The target is a STAS/SEC14 domain-containing protein from Curvibacter.

Target sequence: MPYEIIREPQGIHKRFWGIVTAEEFLSSVGQFHSDPRFENIRYTINDFSETEAFTMGEGGILDTAAINIGATFVNPKYRILAVTVDPVIIGMARKYDQITQMPPILVFSTLAEAREWVQASA

Starting minibinder sequence: MLTEKQRGKLIMRMQREYAEEVEEVLEEMREDGASEEEVEEVRREAKKILRKMLREAFEAIMEARKAER

Folding the sequences together gives this model.
């Protein structure tokens, strides 16, 4: 699997590399749902900084939304972060936002910027 | 025989409607004089149910995607 899960005190850092499939990405969402801290995790960082390519069709975006949409009720402080400059990945995040109407995915160009947000939001 | 689009839409709607109905139930309890302790007990129970629904949705979606290969 071309991703790594790094568990942090208040969140999860998911590192992706190479060519990422919808199945691999959805598998990574399962790591959040199975985390015993699910109700208290403040964030997940979807770090695509070393990703060569990632795309999913509307079906994969809908499946992702279906898995996550109830998470706000269980964990109202939870935010989804993405680290990427890839317009394809950003486009998928915006489609997800349109579908879910949840607080939008926070997109950052670098991991350092995402880390600054996490610290400022503590 | 649900399509990807149909299953995503139905699962999202079910979870969203459940959360909305729970909030209505909690407000009705408050109007009827329930204490905040009583309201939070019901909220905790509702969260457990929704978390189970999320896990079941994840498993169902992953199984359906395997079958499509």
């Amino acid at each position: 699997m071309p991703y790594e899960i790094i568990r942090e005190p208040q969140g999860i850092h998911k590192r992706f590399w190479g060519i990422v499939t919808a199945e691999e990405f959805l598998s990574s969402v399962g790591q959040f749902h199975s985390d015993p801290r699910f109700e208290n995790i403040r964030y997940t960082i979807n770090d695509f900084s070393e990703t060569e390519a990632f795309t999913m069709g509307e079906g994969g975006i809908l499946d992702t939304a279906a898995i996550n949409i109830g998470a706000t009720f269980v964990n109202p402080k939870y935010r989804i972060l993405a680290v990427t400059v890839d317009p394809v990945i950003i486009g998928m995040a915006r489609k997800y936002d349109q579908i879910t109407q949840m607080p939008p995915i926070l997109v950052f160009s670098t991991l350092a910027e995402a880390r600054e947000w996490v610290q400022a939001s503590a | 025989m649900l399509t990807e689009k149909q299953r995503g839409k139905l699962i999202m709607r079910m979870q969203r409607e459940y959360a909305e109905e729970v909030e209505e139930v909690l407000e009705e309890m408050r109007e009827d004089g329930a204490s905040e302790e009583e309201v939070e007990e019901v909220r905790r129970e509702a969260k457990k149910i929704l978390r189970k629904m999320l896990r079941e949705a994840f498993e169902a979606i992953m199984e359906a995607r395997k079958a499509e290969r």

All structures here are predicted, and every change in binding is a computer model's assessment of those structures, not a measurement.

Step 1 makes two mutations in the binder, K5E and L50M. Lys5, on its first helix, rests against the target's Leu62, while Leu50, on its second, covers the target's Gly70, Phe73 and Val74. The pair ranks higher and becomes the working design. Both new residues keep the same partners. Flexible methionine may fit the nonpolar patch more comfortably than branched leucine, but the contacts do not say which mutation helps.

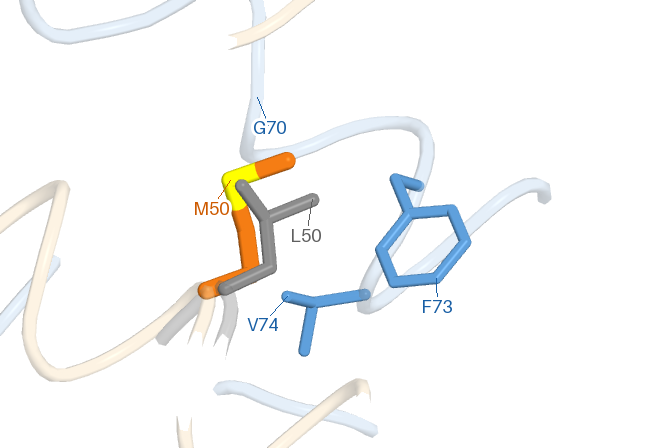
L50M beside the target's Gly70, Phe73 and Val74, with the old side chain gray, the new one orange and target residues blue. Each close-up shows one of several predicted models, with close polar atoms joined by dashes; the text follows the consensus of the predictions, so the two can differ.

Step 2 tries M12L and L54I. The binder's Met12 lies against Ala65, Ala66, Ile69 and Ile99 of the target, and its Leu54 against Phe38 and Gly70. Predicted binding is essentially unchanged, so neither is kept. Leu12 no longer reaches the target's Ile99, whereas Ile54 adds a contact with its His33. These conservative hydrophobic swaps may simply offset each other.

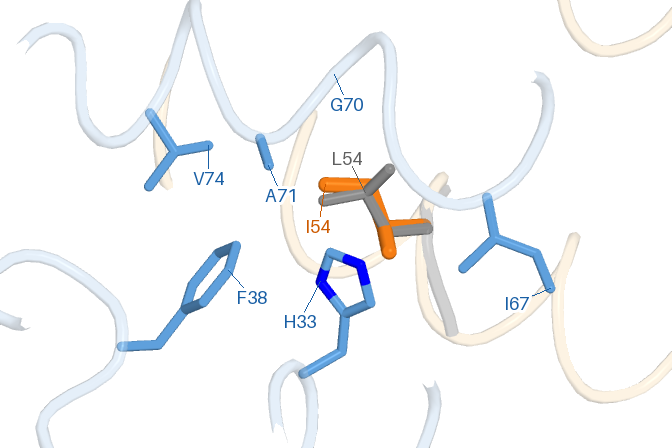
L54I among the target's His33, Phe38, Ile67, Gly70 and Val74.

Step 3 combines F58Q, A60I and R65Y. Phe58 sits on the target's Ser27, Gly30 and Ile67, and Ala60 has no lasting partner. Arg65 touches the target's Leu26 and forms salt bridges to its Glu23 and Asp63. The variant comes out level in the prediction and is set aside. Gln58 hydrogen-bonds to the target backbone at Leu26, and Ile60 stays out of the interface. Tyr65 lies across the target's Ala22, Glu23 and Leu26 and hydrogen-bonds to Asp63, perhaps making up for the lost salt bridges.

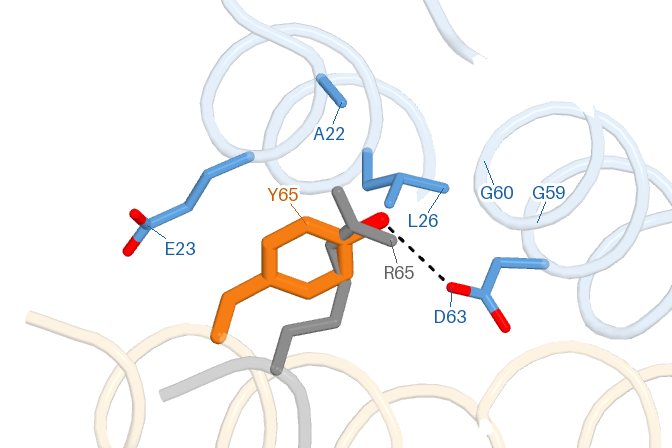
R65Y near the target's Ala22, Glu23, Leu26 and Asp63.

Step 4 brings A46E, L54M and F58L, all on the binder's second helix. Ala46 touches the target's Phe73, Leu54 its Phe38 and Gly70, and Phe58 its Ser27, Gly30 and Ile67. Predicted binding is much weaker, and the mutations are dropped. The model cannot place this variant reliably, so there are no new contacts to read. A charge beside the phenylalanine ring could be costly, but any of the three might be responsible.

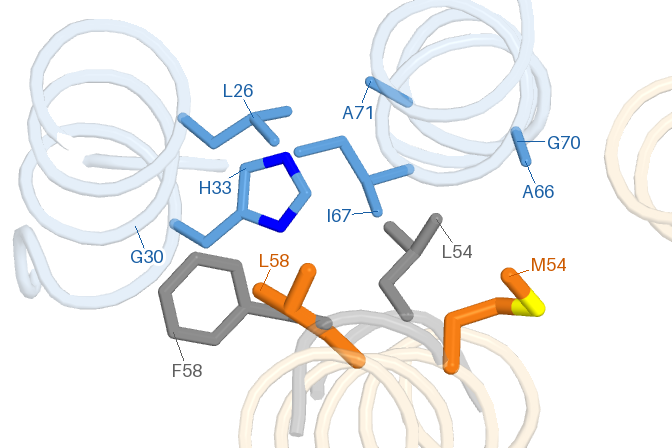
F58L and L54M, laid onto the earlier design's pose, near the target's Leu26, Gly30, His33, Ile67 and Gly70.

Step 5 is a single mutation, Q15L. The binder's Gln15 hydrogen-bonds to the target backbone at Ala66 and Gly70 and leans on Ile69. The change is computed to be favorable and joins the working design. Leu15 only grazes the target's Ala66, but elsewhere the binder's Arg51 trades some contacts for a salt bridge to Glu39, and its Leu54 reaches Ile67. Burying a polar amide means stripping away its water, a cost that the hydrogen bonds may not have repaid on this largely nonpolar surface.

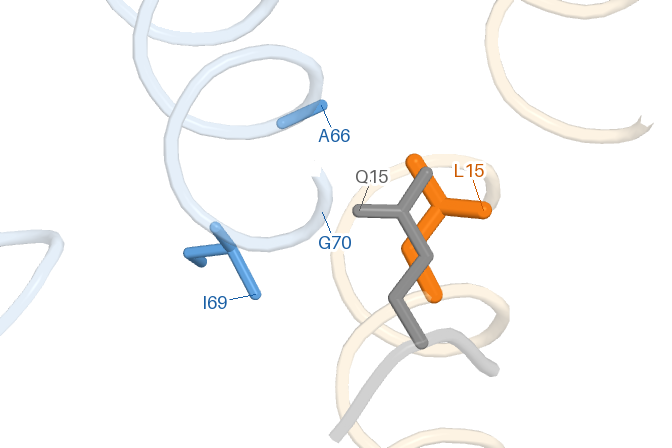
Q15L facing the target's Ala66, Ile69 and Gly70.

In step 6, K9E reverses the charge of a binder lysine that now touches the target's Leu62. The ranking hardly moves, and Lys9 stays. Glu9 makes the same contact, which suggests that the hydrocarbon stem of the side chain matters more here than its charged tip.

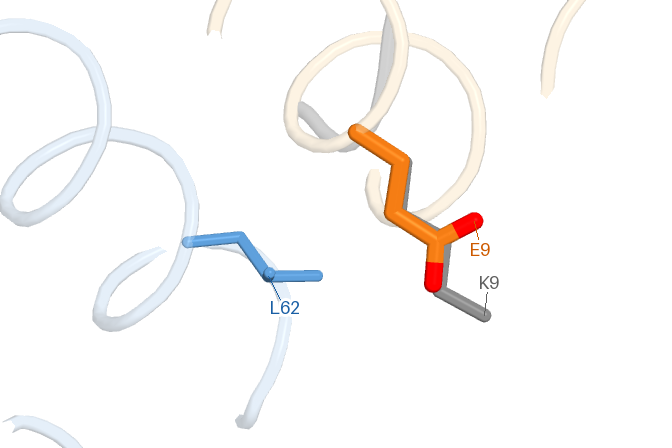
K9E next to the target's Leu62.

Step 7 introduces L15M, L54F and M62P. The binder's Leu15 brushes the target's Ala66, Leu54 rests on its Ile67 and Gly70, and Met62 meets its Glu23. This variant falls far behind in the prediction and is discarded. No dependable bound arrangement emerges. Proline is a natural suspect because it cannot donate a helical backbone hydrogen bond, though the bulkier Phe54 could also crowd the interface.

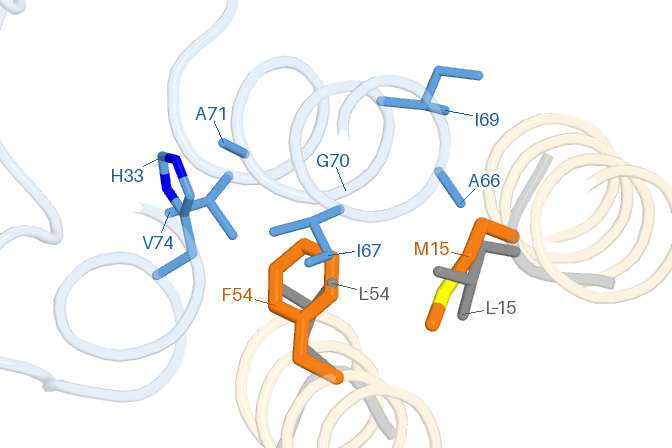
L54F and L15M near the target's His33, Ala66, Ile67, Ile69 and Gly70.

Step 8 pairs A46G with F58H. Ala46 contacts the target's Phe73, and Phe58 now lies on its Ser27 and Gly30. Together the mutations are predicted to boost binding, and both carry forward. Gly46 has little contact with the target, while His58 stays over Gly30 and hydrogen-bonds to the backbone there and at Leu26. The binder's Met62 also settles onto the target's Leu26 and Ser27. A compact polar ring plausibly suits the backbone that a glycine leaves exposed, although its effect is not separated from that of A46G.

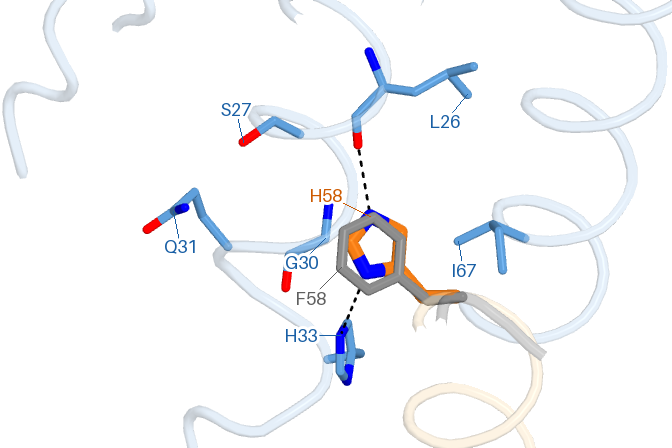
F58H beside the target's Leu26, Ser27 and Gly30.

Step 9 tests V25I and E36P, at binder positions with no persistent target contact. The pair is computed to be neutral and is not adopted. Neither new residue reaches the target. Pro36 sits at the start of the second helix, where proline is generally easier to accommodate than deeper in.

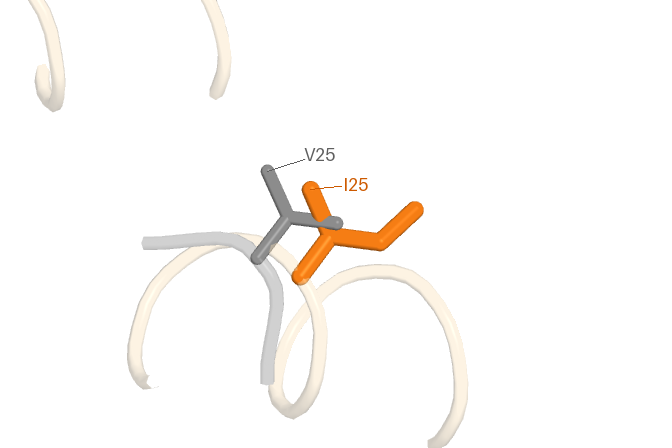
V25I, with no target residue close enough to be drawn.

Step 10 makes K47W alone. The binder's Lys47 lies against the target's Val74 and hydrogen-bonds to its backbone. The mutation is computed to be strongly unfavorable, so lysine remains. Trp47 preserves both interactions and also touches the target's Glu39, but the binder's Arg51 loses its salt bridge to that glutamate, and its Val22 leaves Phe73. The large ring probably disturbs its neighbors, and it removes a positive charge near an acidic residue.

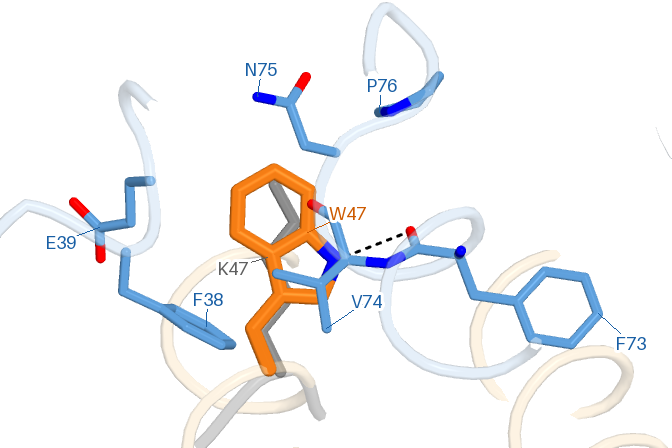
K47W near the target's Glu39, Phe73 and Val74.

Step 11 combines E4N with R65Y. The binder's Glu4 touches the target's Gly59 and sits close to the like-charged Asp63. Arg65 forms a salt bridge to that aspartate and contacts Leu26. The variant comes out ahead in the prediction and becomes the working design. Asn4 only skims the target, and Tyr65 spreads over its Ala22, Glu23 and Leu26. Relief of charge repulsion and broader packing could both contribute. R65Y was also part of the neutral step 3, so it cannot be credited alone.

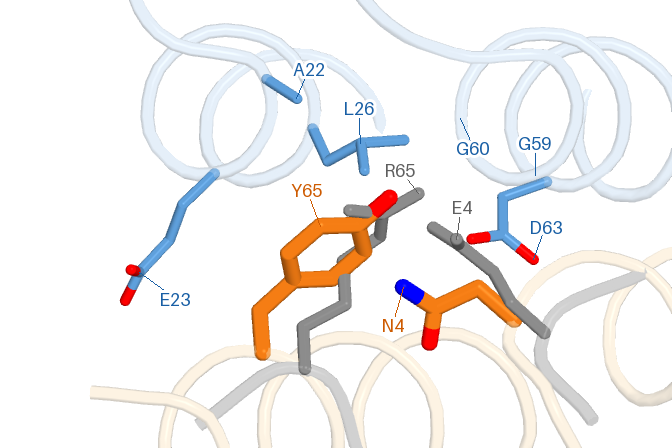
R65Y and E4N near the target's Ala22, Glu23, Leu26, Gly59 and Asp63.

Step 12 tries R7I and G8M. The binder's Arg7 makes a salt bridge with the target's Asp63, and Gly8 lightly touches Leu62, Asp63 and Ala66. The design ranks far lower and is set aside. Ile7 has no stable contact, Met8 presses on the aspartate, and the binder's Ile11 loses the target's Ala66. The likely problem is an acidic group deprived of its partner and covered by a nonpolar side chain.

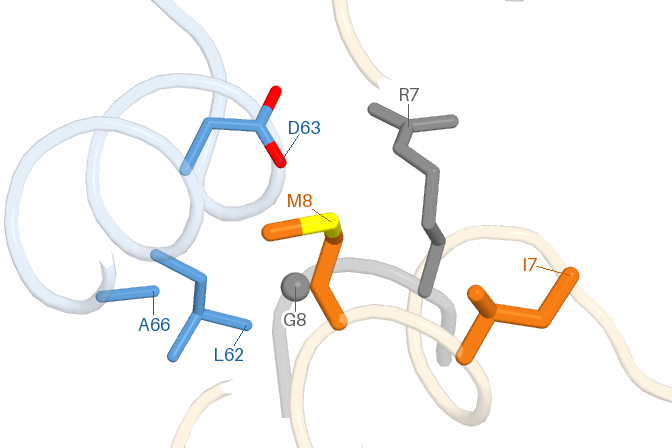
G8M and R7I beside the target's Leu62, Asp63 and Ala66.

Step 13 applies R16K and M50T. Arg16 rests on the target's Ile69 and hydrogen-bonds to its backbone at Thr100, while Met50 covers Gly70, Phe73 and Val74. Predicted binding is weaker, and the working design stands. Lys16 loses the hydrogen bond and scarcely reaches the isoleucine. Thr50 keeps all three partners but, being shorter and more polar, probably covers them less well.

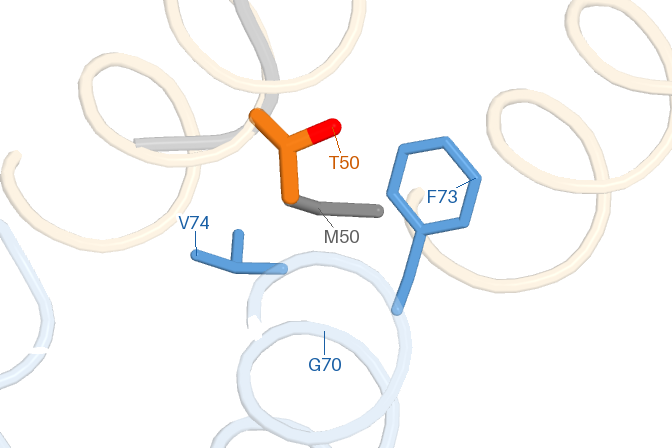
M50T against the target's Gly70, Phe73 and Val74.

Step 14 makes A19Q, H58W and Y65R. Ala19 touches the target's Phe73, His58 hydrogen-bonds to its backbone at Leu26 and Gly30, and Tyr65 lies over its Ala22, Glu23 and Leu26. The set is predicted to diminish binding sharply and is dropped. Gln19 puts a polar group against the phenylalanine, and bulky Trp58 keeps only the Leu26 hydrogen bond. Arg65 regains the salt bridge to the target's Asp63 but leaves Ala22 and Glu23. Each could account for part of the loss.

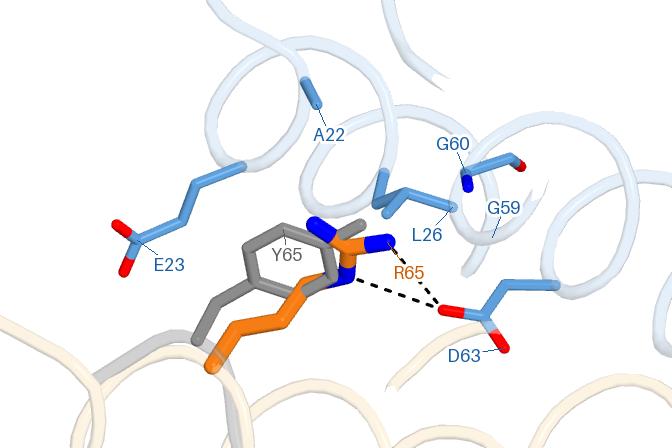
Y65R near the target's Ala22, Glu23, Leu26 and Asp63.

Step 15 brings I11L, M12L and A19V to the binder's first helix. Ile11 touches the target's Ala66, Met12 its Ala66, Ile69 and Ile99, and Ala19 its Phe73. Predicted binding is stronger, and all three are kept. Leu11 makes only light contact, while Leu12 retains the methionine's partners and adds the target's Ala65. Val19 offers the phenylalanine more nonpolar surface. A snugger hydrophobic fit is a reasonable explanation, though M12L brought no net gain alongside L54I in step 2.

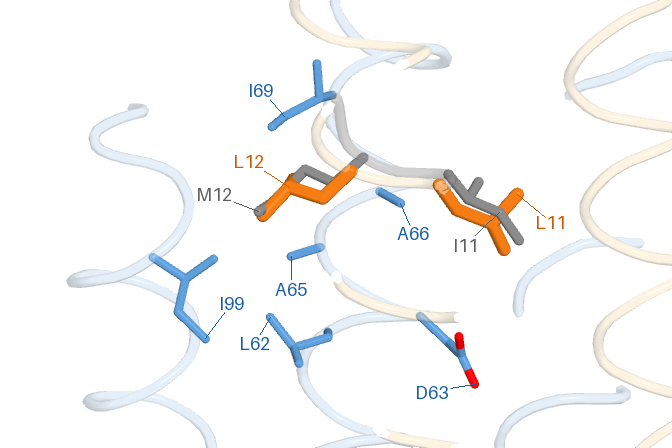
M12L and I11L near the target's Asp63, Ala65, Ala66, Ile69 and Ile99.

Step 16 tests G8E and R69L. Gly8 grazes the target's Leu62 and Asp63, and Arg69, at the binder's tail, forms a salt bridge with the target's Glu23. The variant ranks lower and is not kept. Glu8 contacts the target's Gly59 and Leu62 but brings a negative charge near Asp63, and Leu69 cannot replace the salt bridge. The binder's Leu12 also loses the target's Ile69 and Ile99. Poorer charge pairing and looser packing probably both matter.

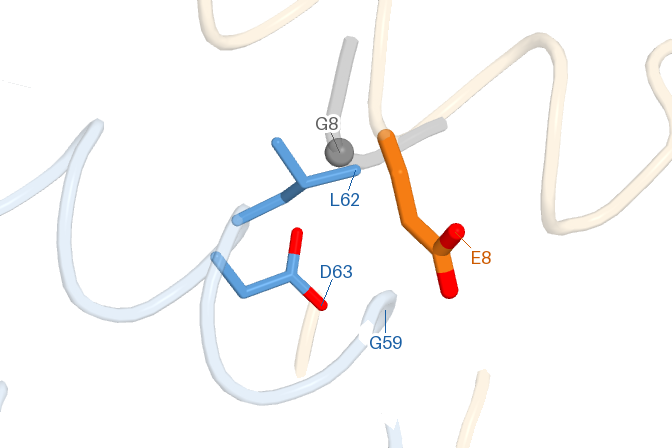
G8E near the target's Gly59, Leu62 and Asp63.

The best design is the one from step 15, which ranks far higher than the start and has a confidently predicted interface. It carries E4N, K5E, I11L, M12L, Q15L, A19V, A46G, L50M, F58H and R65Y.

Final sequence: MLTNEQRGKLLLRMLREYVEEVEEVLEEMREDGASEEEVEEVRREGKKIMRKMLREAHEAIMEAYKAER

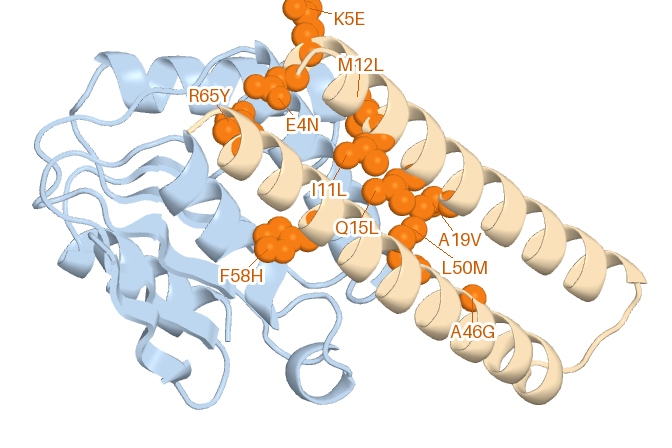
The final complex, with the target pale blue, the binder pale orange and side chains that differ from the start shown as orange spheres.

Against this target, the predictions favor medium-sized hydrophobic side chains along the helix running from its Ala65 to Val74. The binder supplies them with Leu12, Leu15, Val19, Val22, Met50 and Leu54, and only Q15L is shown to help on its own. On the target's Ala22 to Gly30 stretch, the favored arrangement is a compact hydrogen-bonding residue at binder position 58, nonpolar packing from 61 and 62, and tyrosine at 65.

Around this core, the predictions favor binder arginines at 7, 51 and 69, paired with the target's Asp63, Glu39 and Glu23, and backbone hydrogen bonds from the binder's Arg16 and Lys47. They favor avoiding tryptophan at binder position 47 and, more tentatively because the mutations came in groups, acidic residues near the target's Asp63, larger residues at binder position 8, polar ones against the target's Phe73, bulky rings at binder positions 54 and 58, and proline at 62.